The target is a bacterial toxin of the BrnT family, and the binder is a nanobody, numbered sequentially along its chain rather than by an antibody scheme.

Target: MRKHGVDFADAATIFDDPLAVTVPDEGTEESRFVTIGSDAQARVLVVVYVWRDVRIRIISARRASRSEWRQYEG

Starting design: QVQLQESGGGLVQAGGSLRLSCKASGIIFSRYHMTWYRQAPGKERELVALILAGGSKYTVDSVKGRFTISRDNVQNTVYLEMNNLKPEDTAVYYCNALGPSPGEHYWGQGTQVTVSS

Predicted structure:
């Protein structure tokens, strides 16, 4: 059963989006990031992940809210 | 065989600029996320900047506005443009390649950057 209805393999495709926006995750320890981007299915996702050492571990992936979608569009 | 080769380091006066390069071979470079780390003597290796396969980038606050990461998927090279260098930027700089599959990660051997006051 997938959390938030987004498979992490699909979520990882947002890392290919040249328009994606990447920021550090607020209020968290070092090495946690948020990327907002379009996946291979043209969904705008918010993906939270840890980049420690030599790997990325996706923590959560969900569809962007209406306000987040507006932020992505600019 | 996968190889990451850093170059462009050296000795520079404070306020100066350097451009680091990391050329990759033996990988499908466009699929890899690229990162610059640095390690000063007696300190832990720390993240400096990253650029995702798609081109989205992030630079840590301590070097934001001074350092810019970029990539050239034709030349299989990631760059770190370093401007307004400070003595505290003195370190060995390492590039790192992280692929889409588990176990696909590689480190370069590093290039020394020394900033004199």
């Amino acid at each position: 059963m997938r959390k938030h209805g987004v498979d992490f393999a699909d979520a990882a495709t947002i890392f290919d989006d040249p328009l994606a926006v990447t920021v550090p995750d607020e209020g968290t320890e070092e090495s946690r990031f948020v990327t907002i981007g379009s996946d291979a299915q043209a969904r705008v996702l918010v993906v939270v992940y840890v980049w420690r050492d030599v790997r990325i571990r996706i923590i959560s992936a969900r569809r962007a809210s209406r306000s987040e979608w507006r932020q992505y569009e600019g | 065989q996968v190889q990451l080769q850093e170059s462009g380091g050296g000795l520079v006066q404070a306020g100066g600029s350097l451009r680091l390069s990391c050329k990759a071979s033996g990988i499908i470079f466009s699929r890899y996320h690229m990162t610059w780390y640095r390690q000063a003597p007696g300190k832990e290796r720390e993240l400096v900047a990253l650029i995702l396969a798609g081109g989205s980038k992030y630079t840590v606050d301590s070097v934001k506005g001074r350092f810019t990461i970029s990539r050239d998927n034709v030349q299989n090279t990631v760059y770190l443009e370093m401007n307004n260098l400070k003595p505290e930027d003195t370190a060995v700089y390492y590039c790192n390649a992280l692929g889409p599959s588990p176990g696909e990660h590689y480190w370069g051997q590093g290039t020394q950057v020394t900033v004199s006051s």

The starting design gathers around the target's Trp51, a strand residue touched by all three binding loops: His33 from CDR1, Leu50 and Leu52 from CDR2, and Leu98 from CDR3. CDR2 also reaches the target's helical Phe15, the stretch from Ala20 to Pro24, and Phe33, while CDR3 lies along target residues Val54 to Ile56. All structures and binding effects described here are computed, and none has been measured. Each step mutates the nanobody and is compared with the running best, initially this design.

What does His33→Ile/Ala53→Val, in CDR1 and CDR2, do?

Result: The pair comes out far behind in the prediction. His33 rests against the target's Phe15, Trp51 and Ile56, while Ala53 only grazes target Phe15 and Asp16. The variant cannot be placed reliably, so neither branched side chain can be singled out.

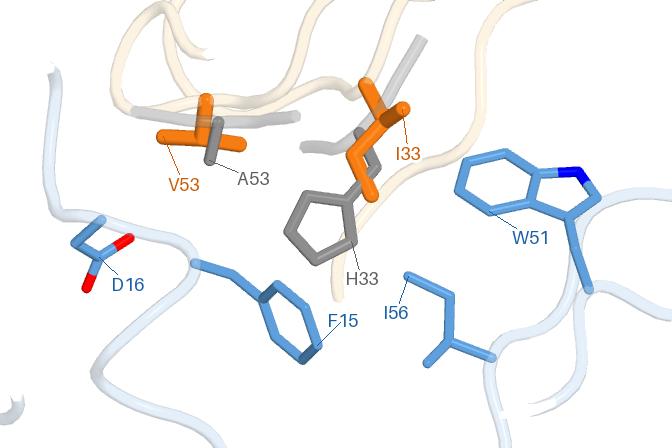
His33→Ile/Ala53→Val near target Phe15, Asp16, Trp51 and Ile56, with old side chains gray, new ones orange and target residues blue. Here and below, any dashes link polar atoms that lie close in one sampled model; the text follows the consensus of the predictions, so the two can differ.

How does Leu52→His fare in CDR2?

Result: It falls behind in the prediction. Leucine lies against the target's Phe15 and Trp51, and with histidine the binding geometry becomes uncertain. A polar ring probably suits these hydrophobic neighbors less well.

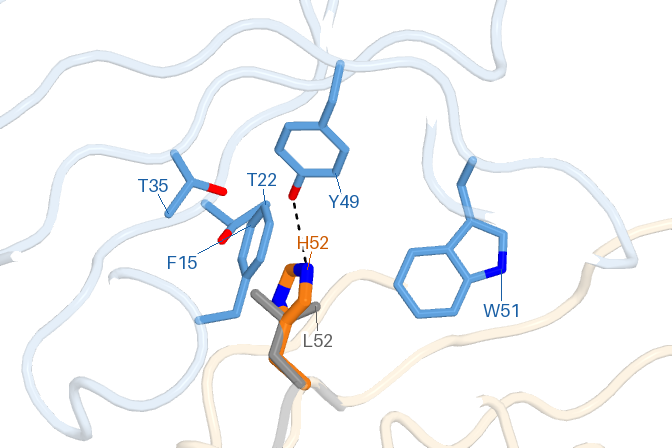
Leu52→His with target Phe15, Tyr49 and Trp51.

What about Asn96→Ile, at the base of CDR3?

Result: The prediction puts it behind. Asn96 has no consistent contact with the target, and the variant has no dependable placement, so contacts do not explain the loss.

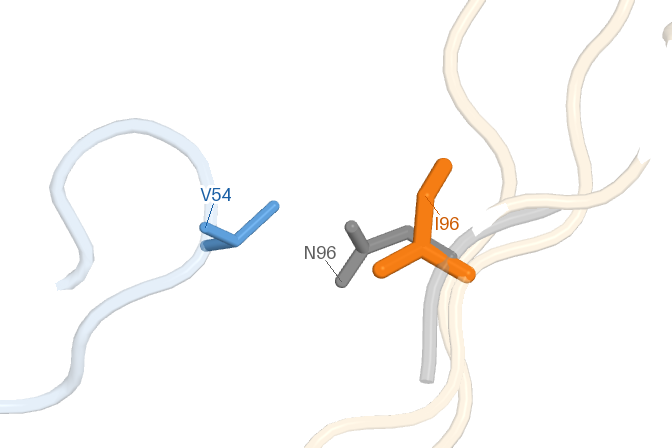
Asn96→Ile with target Val54.

What happens with Arg31→Lys/Pro102→Leu, in CDR1 and CDR3?

Result: This pair also comes out behind in the prediction. Neither original residue touches the target steadily, and the variant's docking is uncertain. Removing proline could loosen CDR3, but that is conjecture.

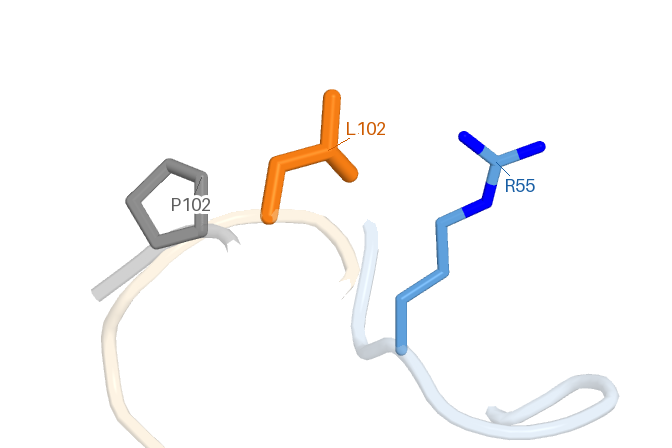
Pro102→Leu near target Arg55, with the variant laid onto the earlier pose.

How does His33→Asn compare?

Result: It lands far behind in the prediction. No reliable arrangement of the complex emerges. Asparagine is smaller than histidine and strongly polar, so it plausibly covers the target's Phe15, Trp51 and Ile56 poorly.

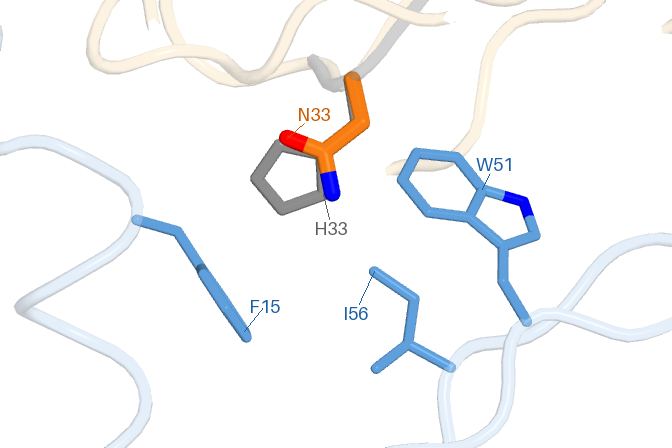
His33→Asn by target Phe15, Trp51 and Ile56, with the variant laid onto the earlier pose.

What is the effect of Leu50→Pro, at the start of CDR2?

Result: The variant trails in the prediction. Leucine touches the target's Phe33 and Trp51, whereas the proline version cannot be positioned with confidence. Proline's shorter reach and constrained backbone may both matter in this setting.

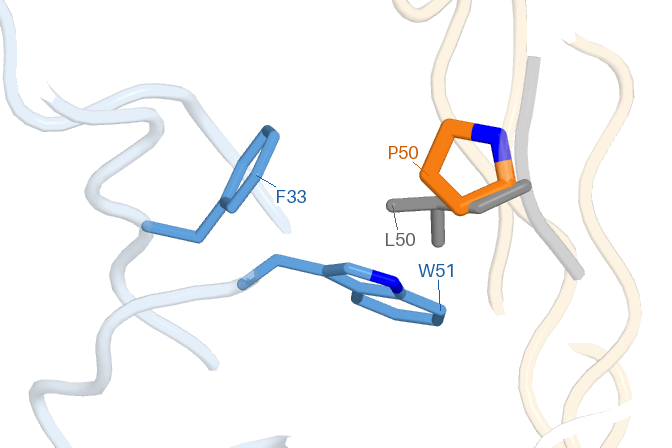
Leu50→Pro with target Phe33 and Trp51.

Where does Leu52→Phe/His105→Asn, in CDR2 and CDR3, leave the design?

Result: It comes out ahead in the prediction and becomes the running best. Phe52 keeps leucine's contacts with target Phe15 and Trp51 and adds Tyr49, while Asn105 touches target Val54 as histidine did. A few neighboring contacts lapse, including the hydrogen bond from the binder's Ser56 to the backbone of target Ala20. A larger nonpolar ring among aromatics is an appealing explanation, though the two mutations are not tested separately.

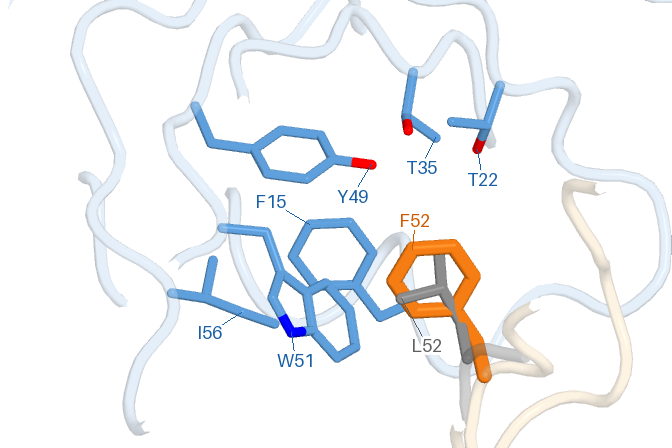
Leu52→Phe among target Phe15, Thr22, Tyr49 and Trp51.

What does Ser56→Asp do in CDR2?

Result: The prediction places it far behind. Serine sits against the target's Ala20, and the aspartate variant finds no trustworthy fit. This arrangement may leave a new negative charge without a suitable partner.

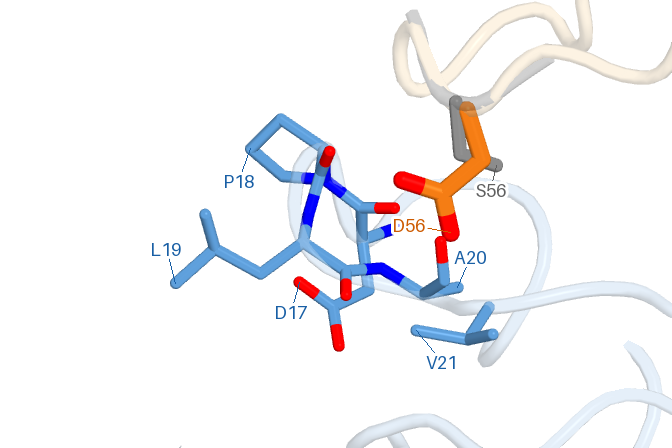
Ser56→Asp beside target Asp17 to Val21, with the variant laid onto the earlier pose.

How does Ala53→Val fare by itself?

Result: It moves ahead in the prediction and is carried forward. Where alanine only brushed the target's Phe15 and Asp16, valine makes full contact, suggesting that its two extra methyl groups fill spare room. The binder's Phe52 meanwhile trades target Tyr49 for Thr22.

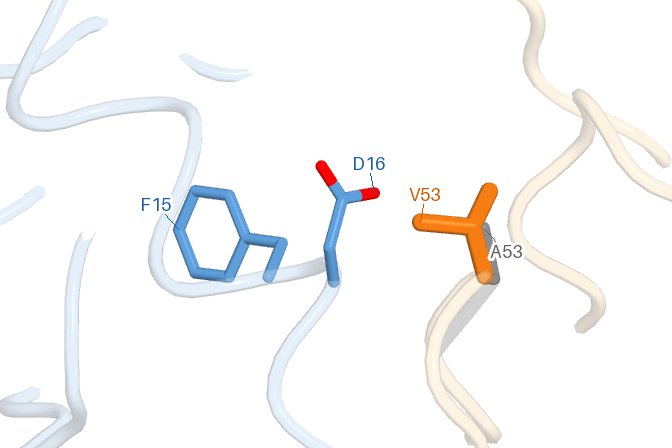
Ala53→Val against target Phe15 and Asp16.

What comes of Ser56→Asp/Gly99→Arg, in CDR2 and CDR3?

Result: The pair comes out ahead in the prediction, giving a new running best with a shifted pose. Gly99 had no steady partner, but Arg99 forms a salt bridge with the target's Asp16. Serine lay against target Pro18 and Ala20, whereas Asp56 hydrogen-bonds to the backbone of target Thr22. The framework's Tyr37 gains hydrogen bonds to target Trp51 and the Asp53 backbone, while the binder's Phe52 and Gly54 let go of target Phe15. The salt bridge may be what makes aspartate workable now, although Val53 has also arrived since its earlier test.

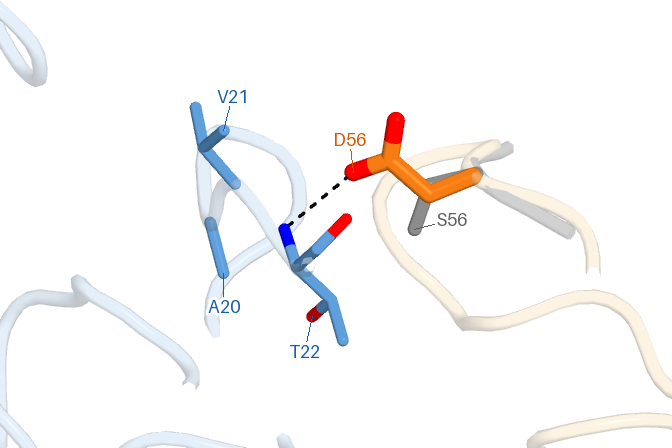
Ser56→Asp by target Ala20, Val21 and Thr22, with the old binder laid onto the new pose.

What difference does the hydroxyl of Phe52→Tyr make?

Result: A large one, leaving the design far behind in the prediction. Phenylalanine touches the target's Thr22, Phe33, Tyr49 and Trp51. Tyrosine loses Phe33 and hydrogen-bonds to Tyr49 and Trp51, while the binder's His33 and Tyr37 both lose their hold on that tryptophan. The new bonds apparently do not repay the disruption. Together with the histidine result, this suggests that position 52 prefers a wholly nonpolar side chain.

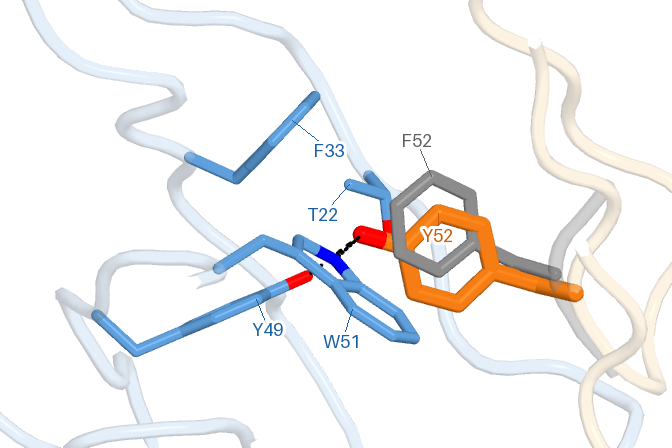
Phe52→Tyr among target Thr22, Phe33, Tyr49 and Trp51.

And His33→Ile on its own?

Result: It pulls ahead in the prediction and joins the running best. Isoleucine touches the same target residues as histidine, Phe15 and Trp51, presumably offering them a better hydrophobic match. In CDR3, Ser101 reaches target Thr13, and Asn105 swaps its packing against target Val54 for a hydrogen bond to that residue's backbone. Both mutations from the first step are now in place, a sign of how much the surrounding sequence matters.

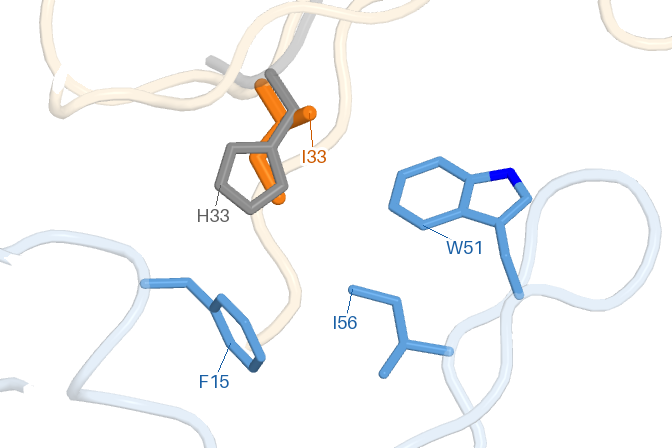
His33→Ile with target Phe15, Trp51 and Ile56.

How does Ile33→Val/Ser101→Asn, in CDR1 and CDR3, turn out?

Result: It slips behind in the prediction. Valine, one carbon smaller, keeps the target's Trp51 but loses Phe15. Asn101 meets the target helix at Ala12 and Thr13 just as serine does, so the lost aromatic contact is the likelier cause.

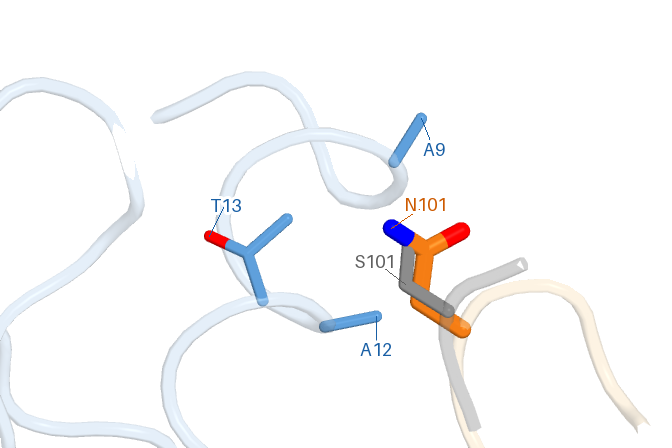
Ser101→Asn by target Ala9, Ala12 and Thr13.

What does Arg31→Lys do alone?

Result: It finishes about level in the prediction and is not kept. Arginine just skims the target's Asp16, and lysine settles against it more fully. The charge is unchanged, and no salt bridge appears.

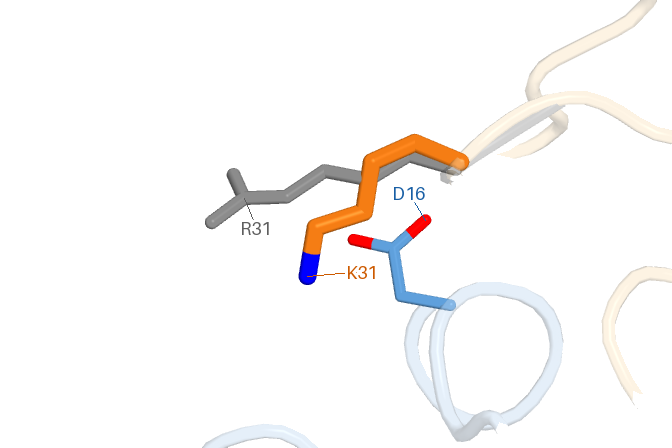
Arg31→Lys beside target Asp16.

What follows from Ile33→Leu/Asp56→Val, in CDR1 and CDR2?

Result: The design drops behind in the prediction. Leu33 holds the target's Trp51 but loses Phe15, although the binder's Phe52 picks that contact up. Val56 still touches target Thr22 but cannot make aspartate's side-chain hydrogen bond to its backbone. Either loss could matter.

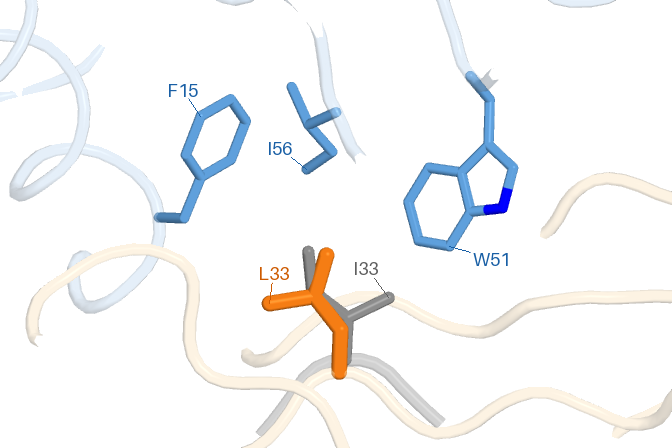
Ile33→Leu with target Phe15, Trp51 and Ile56.

How does Asp56→Ser/Tyr58→Glu/Ser101→Ala, across CDR2 and CDR3, compare?

Result: The trio comes out behind in the prediction. Ser56 preserves the hydrogen bond to target Thr22, and Ala101 preserves the contacts with target Ala12 and Thr13. Glu58 touches target Phe33, as tyrosine did, and adds Pro24. The contacts show no clear loss, though exchanging an aromatic ring for a charge beside nonpolar residues may be costly.

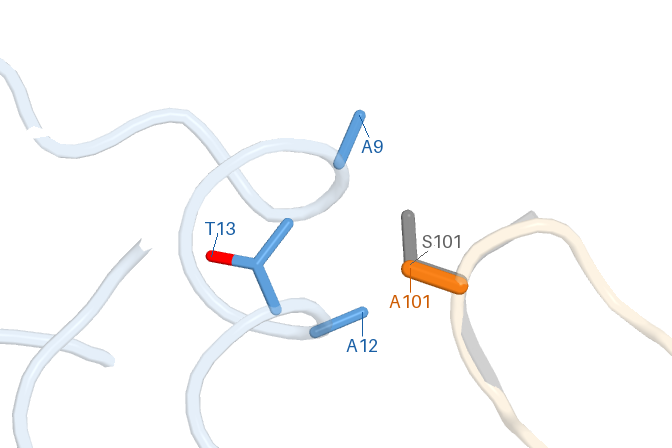
Ser101→Ala by target Ala9, Ala12 and Thr13.

What about Leu50→Pro/Gly54→Ser/Leu98→Ile, in the same two loops?

Result: The prediction is essentially unchanged, and the running best stays. Pro50 retains leucine's contact with target Trp51. Ser54 hydrogen-bonds to the backbone of target Ala20, which glycine hardly reached. Ile98, however, gives up leucine's contacts with target Trp51 and Ile56, and the framework's Tyr37 and Arg45 lose target Asp53. Gains and losses may cancel, and proline at 50 is evidently tolerable in this combination.

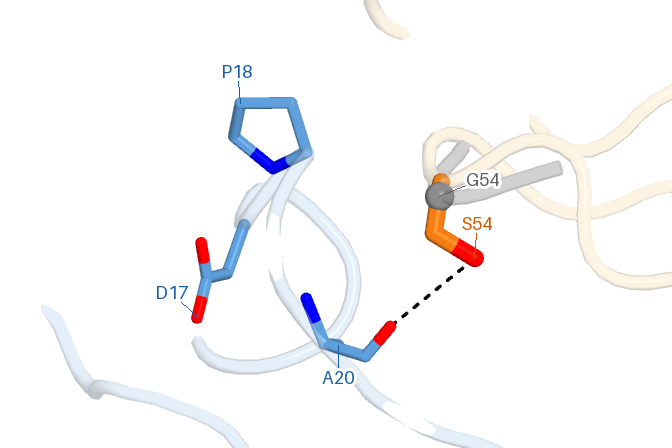
Gly54→Ser near target Asp17, Pro18 and Ala20.

What happens with Arg31→Lys/Asp56→Tyr/Leu98→Tyr, one mutation in each loop?

Result: The combination comes out ahead in the prediction and takes over as the running best. Tyr56 gives up aspartate's hydrogen bond but spreads across the target's Thr22, Pro24 and Phe33. Tyr98 keeps leucine's contacts with target Trp51 and Ile56, adds Arg55, and hydrogen-bonds to the Ile56 backbone. Lys31 again rests against target Asp16, and the binder's Tyr58 gains a hydrogen bond to target Ser31. Since lysine alone made little difference, the broad tyrosine rings probably supply the gain, in unknown shares.

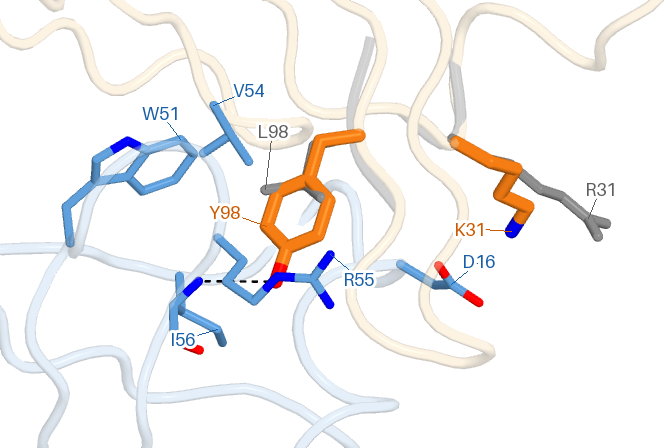
Leu98→Tyr/Arg31→Lys with target Asp16, Trp51, Arg55 and Ile56.

How does Tyr56→Gln/Tyr98→Phe fare?

Result: It ends up behind in the prediction. Gln56 keeps target Thr22 but leaves Pro24 and Phe33, instead touching Val21 and hydrogen-bonding to the Ala20 backbone. Phe98 keeps the packing against target Trp51, Arg55 and Ile56 but lacks the hydroxyl for the backbone hydrogen bond. The ring at 56, the hydroxyl at 98, or both seem to matter.

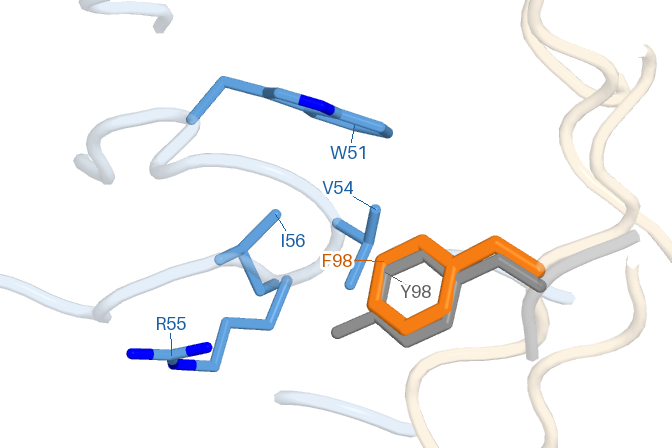
Tyr98→Phe with target Trp51, Val54, Arg55 and Ile56.

The overall best is therefore the design carrying Arg31→Lys/His33→Ile/Leu52→Phe/Ala53→Val/Ser56→Tyr/Leu98→Tyr/Gly99→Arg/His105→Asn. It comes out far ahead of the start in the prediction, with a confidently modelled interface.

Final design: QVQLQESGGGLVQAGGSLRLSCKASGIIFSKYIMTWYRQAPGKERELVALIFVGGYKYTVDSVKGRFTISRDNVQNTVYLEMNNLKPEDTAVYYCNAYRPSPGENYWGQGTQVTVSS

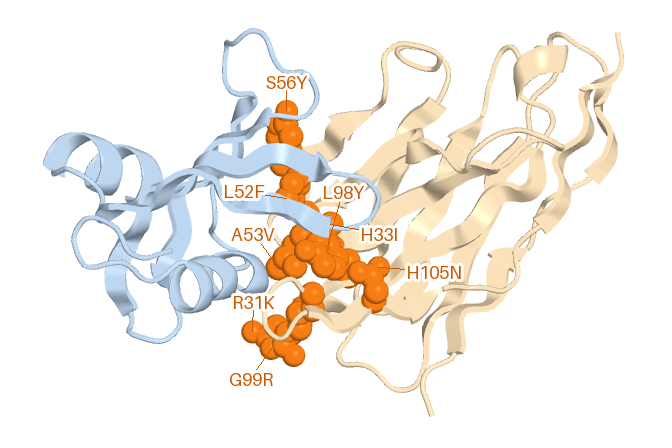
The final complex, with the target pale blue, the binder pale orange and side chains that differ from the start as orange spheres.

For this target, the predictions favor hydrophobic cover for the aromatic patch of Phe15, Tyr49 and Trp51. On the binder, that means phenylalanine at 52 and isoleucine at 33, which spans target Phe15 and Trp51 where valine and leucine reach only the tryptophan. Leu47 and Leu50 add to the cover, and valine suits neighboring position 53, ending up against target Pro18.

On the flanks, the predictions favor tyrosines: at binder positions 56 and 58 over the target's Thr22, Pro24 and Phe33, and at 98, where the ring meets target Trp51 and the hydroxyl can reach the Ile56 backbone. The target's acidic residues pair with arginines, Asp16 with the binder's Arg99 and Asp53 with its framework Arg45, while the binder's Tyr37 adds hydrogen bonds to target Trp51 and Asp53. Several of these preferences rest on combined mutations, so their individual weight is uncertain.

The predictions disfavor histidine or tyrosine at binder position 52, asparagine at 33, and probably a negative charge in place of Tyr58. Aspartate at 56 and proline at 50 depend on context. An added hydrogen bond is not enough by itself: the favored ones accompany good packing around the target's aromatic rings.